# Shaping a nanobody against a bacterial cupin

An arginine on a loop of the target, a bacterial cupin domain-containing protein, offers a binder a positive charge, a long side chain to lie against, and backbone groups for hydrogen bonding. Nearby strands present a largely hydrophobic surface.

Target sequence: MADARVAPDNTPSMDLRGIPFQPTRHHGVAIHFYYSDRERGHAAVMIKMAPGSSYPRHRHKGAEELLILQGGYRDELGEHRAGEFVRYEDGSTHHPVALPGEDCVFFAIAQEGIELL

Starting nanobody: QVQLQESGGGLVQAGGSLRLSCAASERIDYFFDMGWFRQGPGKEREFAAAIDLINDSTYYADSVKGRFTISRDNDKNTVYLQMNSLKPDDTAVYYCAASDAPYGKGISRESNYNYWGQGTQVTVSS

Folding the sequences together gives this model.
């Protein structure tokens, strides 16, 4: 008997349940800060959005870059799903709405913050 | 609809103390920053103090450092500004402000804040 199935499992494993998300006043939207510079608005965060929830329309100050880890959201550029990298340029605006199904979870780096509209 | 209500202003002699309160109509641990701005006679509104509600870091304008202390009480949904060693130049209308943007434009900038109180007058006589 050959046990060819003993190869290591190299699939990345991420337990998003362990992230200490804090709720926000926007229903269904929670956040965890890895880094925050409150003077400049520079931050690295994990954001979780329940299906169908949305974040207010906002303008990006400096670039914001994100990687979607679970689920997805829709905005004016289209639908964005797990595995997708998205970059928003300085001055761009959008109104993201989480897709049906799983919670939308993404990691983001914001360079100079956002302005709620 | 978020409402912020300042109280504790009044007339005080130079060298005296006052404590301002800012009561929010909902839980303050849903905001990211809260702070105080002030506008003296004939002046532009300027930053005085702020608190990062995630980690309790505090920030002060140079003109008030060492004299003013900002703090919070989540159970009362209130932020306080303790003002000691008051000077006539501290005379102003003091405004409470709050932000629900997770990474805004900078904690000392007016544009960081999207909720504002109506203000409370502080007058410091010589």
């Amino acid at each position: 008997m050959a046990d060819a199935r003993v190869a290591p499992d190299n699939t990345p494993s991420m337990d998003l349940r362990g992230i200490p998300f804090q709720p926000t006043r926007h229903h269904g939207v929670a956040i965890h800060f890895y880094y925050s510079d409150r003077e400049r608005g520079h931050a690295a965060v994990m954001i979780k959005m329940a299906p169908g929830s949305s974040y207010p329309r906002h303008r990006h100050k400096g670039a914001e870059e994100l990687l979607i880890l679970q689920g997805g959201y829709r905005d004016e550029l289209g639908e964005h799903r797990a595995g997708e990298f998205v970059r928003y340029e300085d001055g761009s605006t959008h109104h993201p709405v989480a897709l049906p199904g799983e919670d939308c979870v993404f990691f983001a780096i914001a360079q100079e913050g956002i302005e709620l509209l | 609809q978020v409402q912020l209500q300042e109280s504790g202003g009044g007339l005080v002699q130079a060298g005296g103390s006052l404590r301002l309160s800012c009561a929010a109509s909902e839980r303050i641990d849903y905001f990211f920053d809260m702070g105080w701005f002030r506008q003296g006679p004939g002046k532009e509104r300027e930053f005085a103090a702020a608190i990062d509600l995630i980690n309790d870091s505090t920030y002060y304008a140079d003109s008030v450092k060492g004299r003013f202390t900002i703090s919070r009480d989540n159970d009362k949904n209130t932020v306080y500004l303790q003002m000691n060693s008051l000077k006539p130049d501290d005379t102003a209308v003091y405004y409470c402000a709050a932000s629900d943007a997770p990474y805004g434009k900078g904690i000392s900038r007016e544009s960081n804040y999207n909720y504002w109180g109506q203000g409370t007058q502080v007058t410091v006589s010589s």

That arginine is target R38, and it begins in salt bridges with binder D33 and D52. Target R25 pairs with binder E26 and D100. From the third binding loop, CDR3, binder Y103 lies against target A43, V45, A110, G113 and I114 and hydrogen-bonds to target E64.

All structures here are models, and computation, rather than experiment, decides whether a mutation strengthens, weakens or maintains binding. Each mutant is made from the template, the best nanobody so far. Numbering is sequential along each chain and follows no antibody scheme.

## Mutant 1

E26->Q + G106->E + I107->E is predicted to diminish binding sharply. In the template, binder E26 pairs with target R25, while binder I107 rests on target R38 and hydrogen-bonds to its backbone. The mutant cannot be placed reliably, so its contacts are unknown. Losing a salt bridge and adding acids near target E39 are both plausible costs.

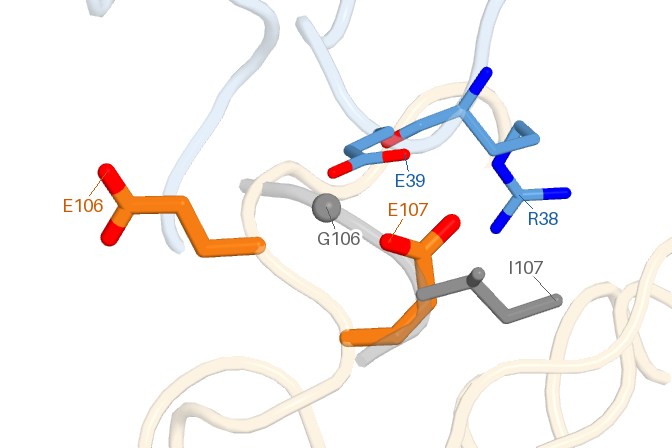
Binder I107->E and G106->E beside target R38 and E39, with old side chains gray, new ones orange and target residues blue. Dashes in these pictures mark polar contacts in a single prediction; the text follows the consensus of the predictions, so the two can differ.

## Mutant 2

Y30->R + F32->Y + Y103->W is expected to hurt badly, and yields no trustworthy bound structure. Tryptophan may be too bulky for the site of binder Y103, and it lacks a hydroxyl to offer target E64. The new arginine could also repel target R25, on which binder Y30 rests.

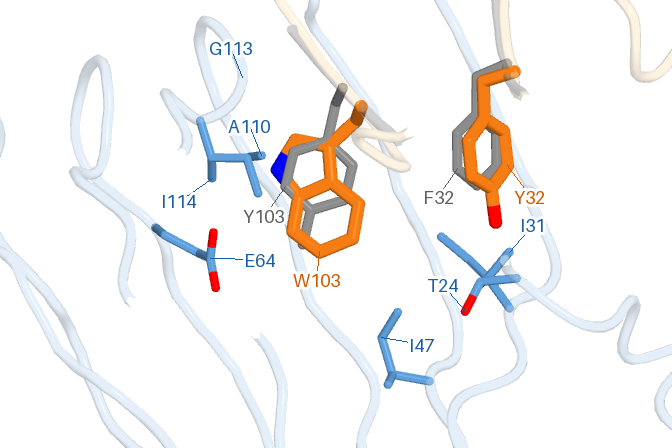
Binder Y103->W and F32->Y among target T24, I31, E64, A110 and I114.

## Mutant 3

With E26->Q + Y30->D + F32->K, predicted binding falls steeply. Binder Y30 normally covers target P23, T24 and R25, and binder F32 covers target T24, I31 and F33. No dependable arrangement emerges, but charged side chains are probably poor substitutes for these rings.

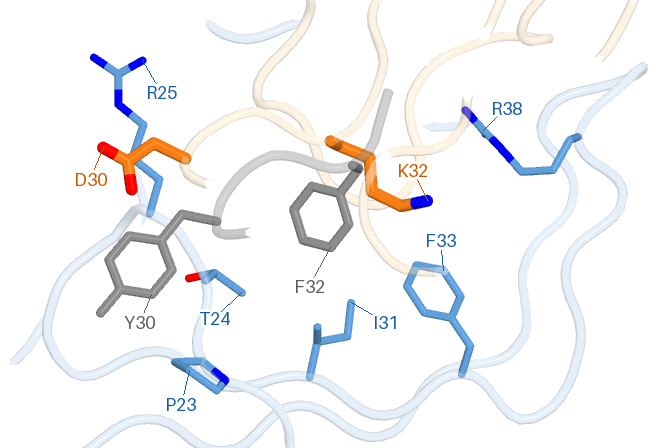
Binder F32->K and Y30->D near target P23, T24, R25, I31 and F33.

## Mutant 4

P102->S is predicted to leave binding about the same, and is not adopted. Serine gives up proline's packing on target I31 and Y55 and only grazes target I114 and L116. Meanwhile, binder Y103 picks up target I31 and F33, which may compensate.

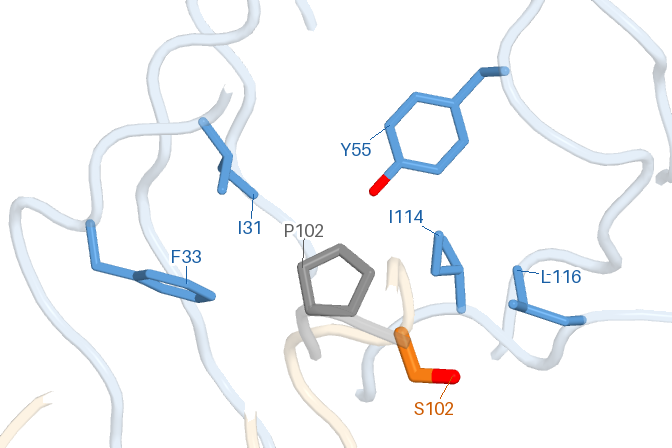
Binder P102->S with target I31, F33, Y55, I114 and L116.

## Mutant 5

A101->P + G104->D + Y115->T is expected to diminish binding greatly. In the template, binder A101 touches target I114 and L116, and binder Y115 hydrogen-bonds to target R25. The mutant's placement is too uncertain to explain the loss, though adding proline while removing glycine could distort CDR3.

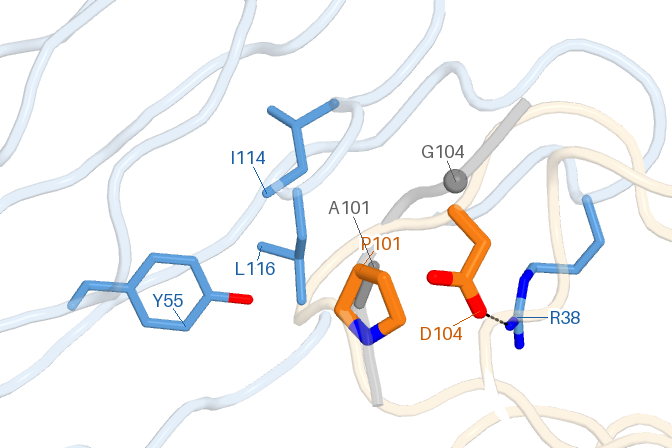
Binder A101->P and G104->D near target R38, Y55, I114 and L116.

## Mutant 6

F32->W + G106->D is expected to hurt, so the starting design remains the template. Tryptophan keeps target I31 and F33 but loses target T24, and the aspartate finds no lasting partner. The hydrogen bonds from binder Y103 to target E64 and from binder P102 to target R38 disappear, suggesting that CDR3 sits less well.

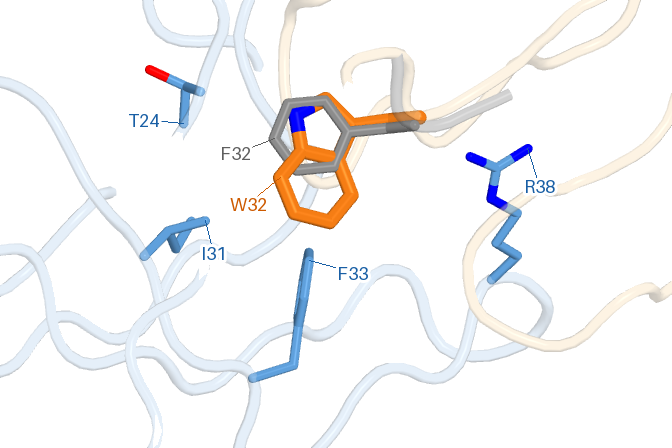
Binder F32->W with target T24, I31, F33 and R38.

## Mutant 7

S57->N + P102->I + G104->P is predicted to boost binding and becomes the template. Binder I102 keeps proline's contacts and adds target F33, as suits a branched hydrocarbon on a hydrophobic patch. Binder P104 settles against target R38 and G41, which glycine only brushes. Binder position 57 has no stable contact before or after, so the CDR3 mutations are the likelier contributors, although neither is tested alone.

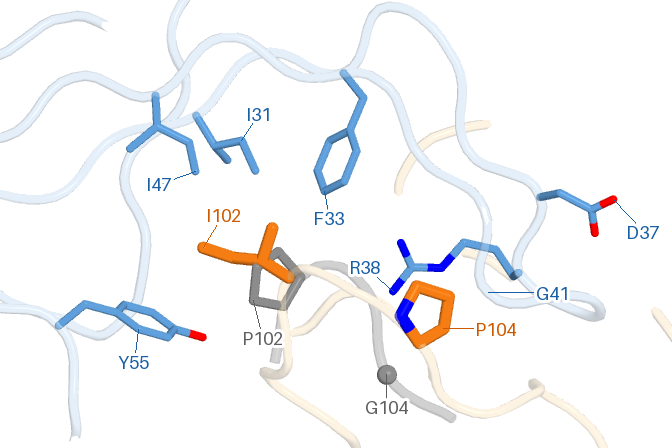
Binder P102->I and G104->P among target I31, F33, R38, G41 and Y55.

## Mutant 8

Y30->F + P104->S brings a large predicted boost, and both mutations carry forward. Serine still touches target R38 and adds a hydrogen bond to its backbone, which proline cannot donate. Binder F30 keeps target T24 and R25 but releases target P23, and binder I102 gains target T24. The new bond is an attractive explanation, but the two mutations cannot be separated.

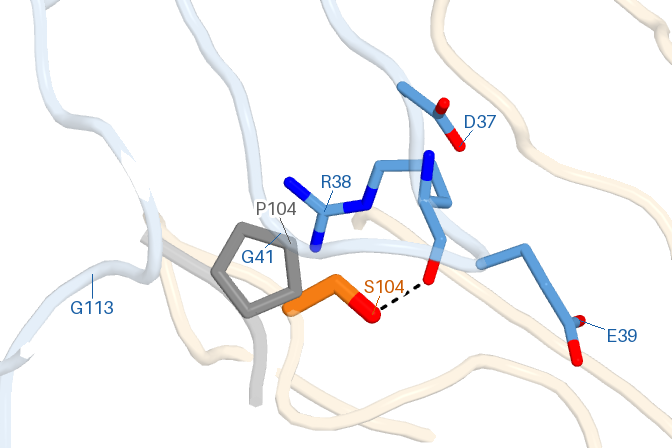
Binder P104->S beside target D37, R38, E39 and G41.

## Mutant 9

D100->E + S104->Y + I107->Y is expected to hurt severely. The longer acid retains the salt bridge to target R25 but no longer packs against it. Binder Y104 touches target R38 without serine's hydrogen bond. Binder Y107 gains a hydrogen bond to target E39 but loses the backbone pairing with target R38. The larger side chains may fit poorly around the two arginines.

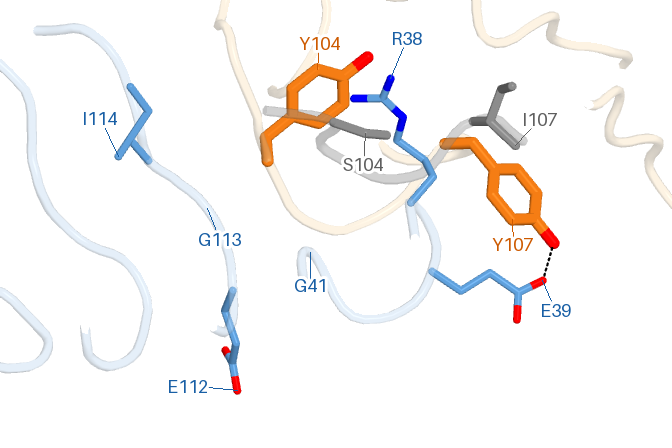
Binder S104->Y and I107->Y near target R38, E39, G41 and E112.

## Mutant 10

S104->Q is expected to help, and this mutant becomes the template. Glutamine stays against target R38 but lacks serine's bond to its backbone, so that bond appears dispensable. Binder K105 now rests on target R40 and G41, and binder I54 reaches target S36. The gain belongs to this single mutation, perhaps because it lets other residues sit closer.

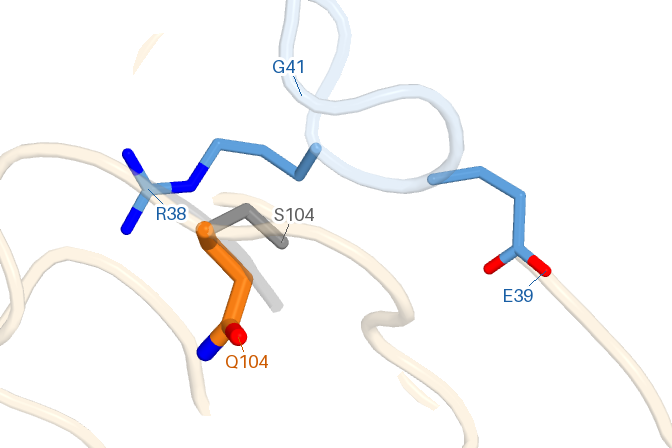
Binder S104->Q with target R38, E39 and G41.

## Mutant 11

K105->T + G106->H + I107->Q is predicted to diminish binding markedly. Threonine cannot reproduce the salt bridge between binder K105 and target E112. The backbone-to-backbone bonds that binder G106 and I107 make along target R38 and E39 also vanish, although histidine bonds to the backbone of target E39. Either loss could be costly.

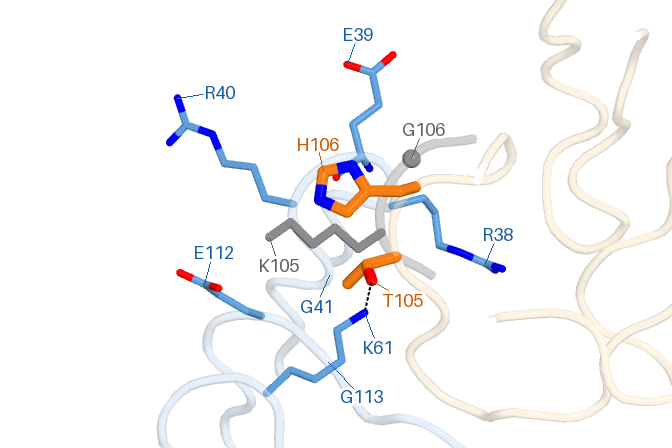
Binder K105->T and G106->H near target R38, E39, R40, G41 and E112.

## Mutant 12

For D29->G + N55->T, the prediction is greatly diminished binding. Binder D29 leans on target P23, and binder N55 hydrogen-bonds to the backbone of target S36. Their replacements scarcely reach these partners, suggesting that at least one of these modest contacts matters, or that glycine loosens the first binding loop.

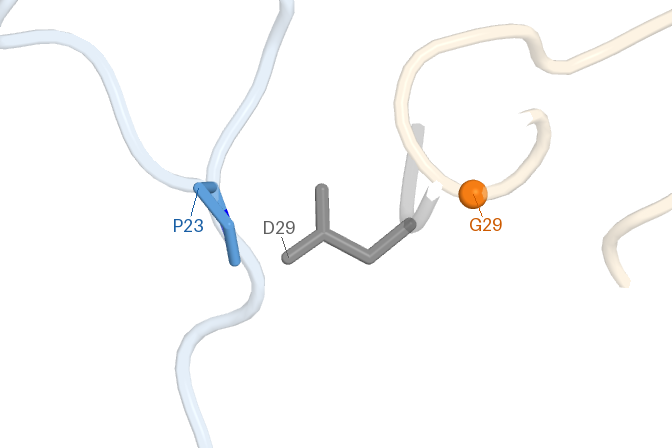
Binder D29->G beside target P23.

## Mutant 13

A101->D alone is expected to hurt considerably. The backbone hydrogen bond to target R38 survives, and the new side chain meets target L116. A carboxylate beside leucine may shed water without gaining a charged partner. Binder contacts with target Q22, P23 and S36 are also lost.

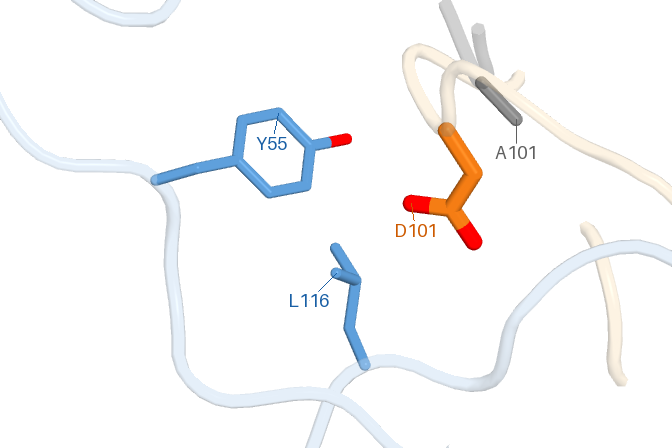
Binder A101->D with target Y55 and L116.

## Mutant 14

S108->A + Y115->P strongly diminishes predicted binding. Binder position 108 skims target E39 before and after, and binder position 115 loses only a faint contact with target R25. These contacts do not explain so large an effect; proline may disturb the base of CDR3.

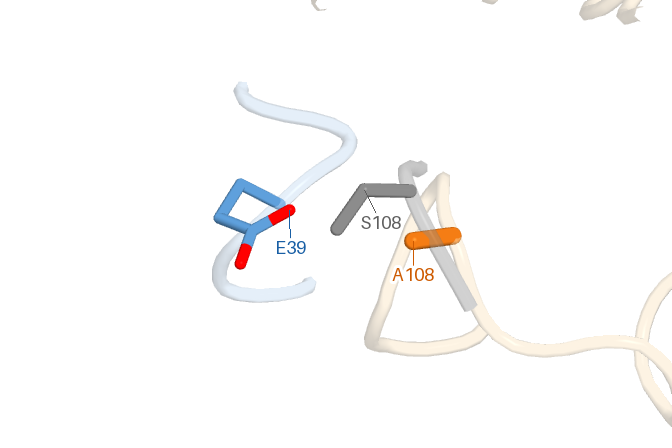
Binder S108->A beside target E39.

## Mutant 15

Y59->W + G106->R + S108->A is expected to hurt a great deal. Binder R106 preserves glycine's backbone bonds to target R38 and E39, and the other two positions lose only glancing contacts. Elsewhere, binder I102 leaves target T24 and binder F32 leaves target Q22, while other contacts form. No single cause stands out.

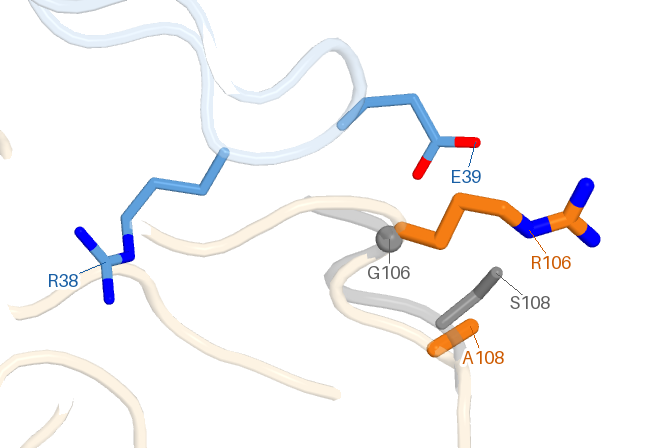
Binder G106->R and S108->A near target R38 and E39.

## The resulting design

Mutant 10 is the best overall and is predicted to bind far better than the start. It carries Y30->F + S57->N + P102->I + G104->Q, and its interface is modelled with confidence.

Final nanobody: QVQLQESGGGLVQAGGSLRLSCAASERIDFFFDMGWFRQGPGKEREFAAAIDLINDNTYYADSVKGRFTISRDNDKNTVYLQMNSLKPDDTAVYYCAASDAIYQKGISRESNYNYWGQGTQVTVSS

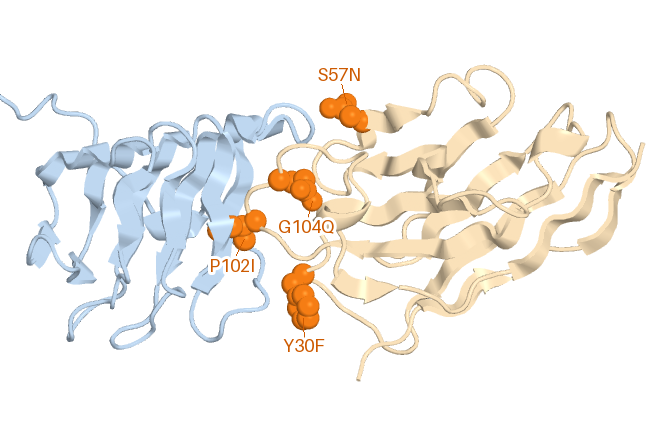
The final complex, with the target pale blue, the binder pale orange and side chains that differ from the start as orange spheres.

## What this target wants

The predictions favor a binder that surrounds target R38. Binder D33 supplies the opposite charge, binder D52, I54 and Q104 pack against it, and the binder backbone hydrogen-bonds to it at positions 101, 102, 106 and 107. At binder position 104, glutamine is preferred to serine.

On the strands, the models favor hydrophobic side chains: binder F32 and I102 around target I31, and binder Y103 on target A43, V45 and I114, with a hydrogen bond to target E64. Serine can replace proline at binder position 102, so there is some latitude there. Around this core, binder F30 covers target T24 and R25, binder D100 pairs with target R25, and binder K105 pairs with target E112.

The clearest thing to avoid is aspartate at binder position 101. With less certainty, because the mutations come in groups, the predictions also disfavor charges at binder positions 30 and 32, larger rings at 32 and 103, replacement of G106, I107 or Y115, and the joint loss of D29 and N55.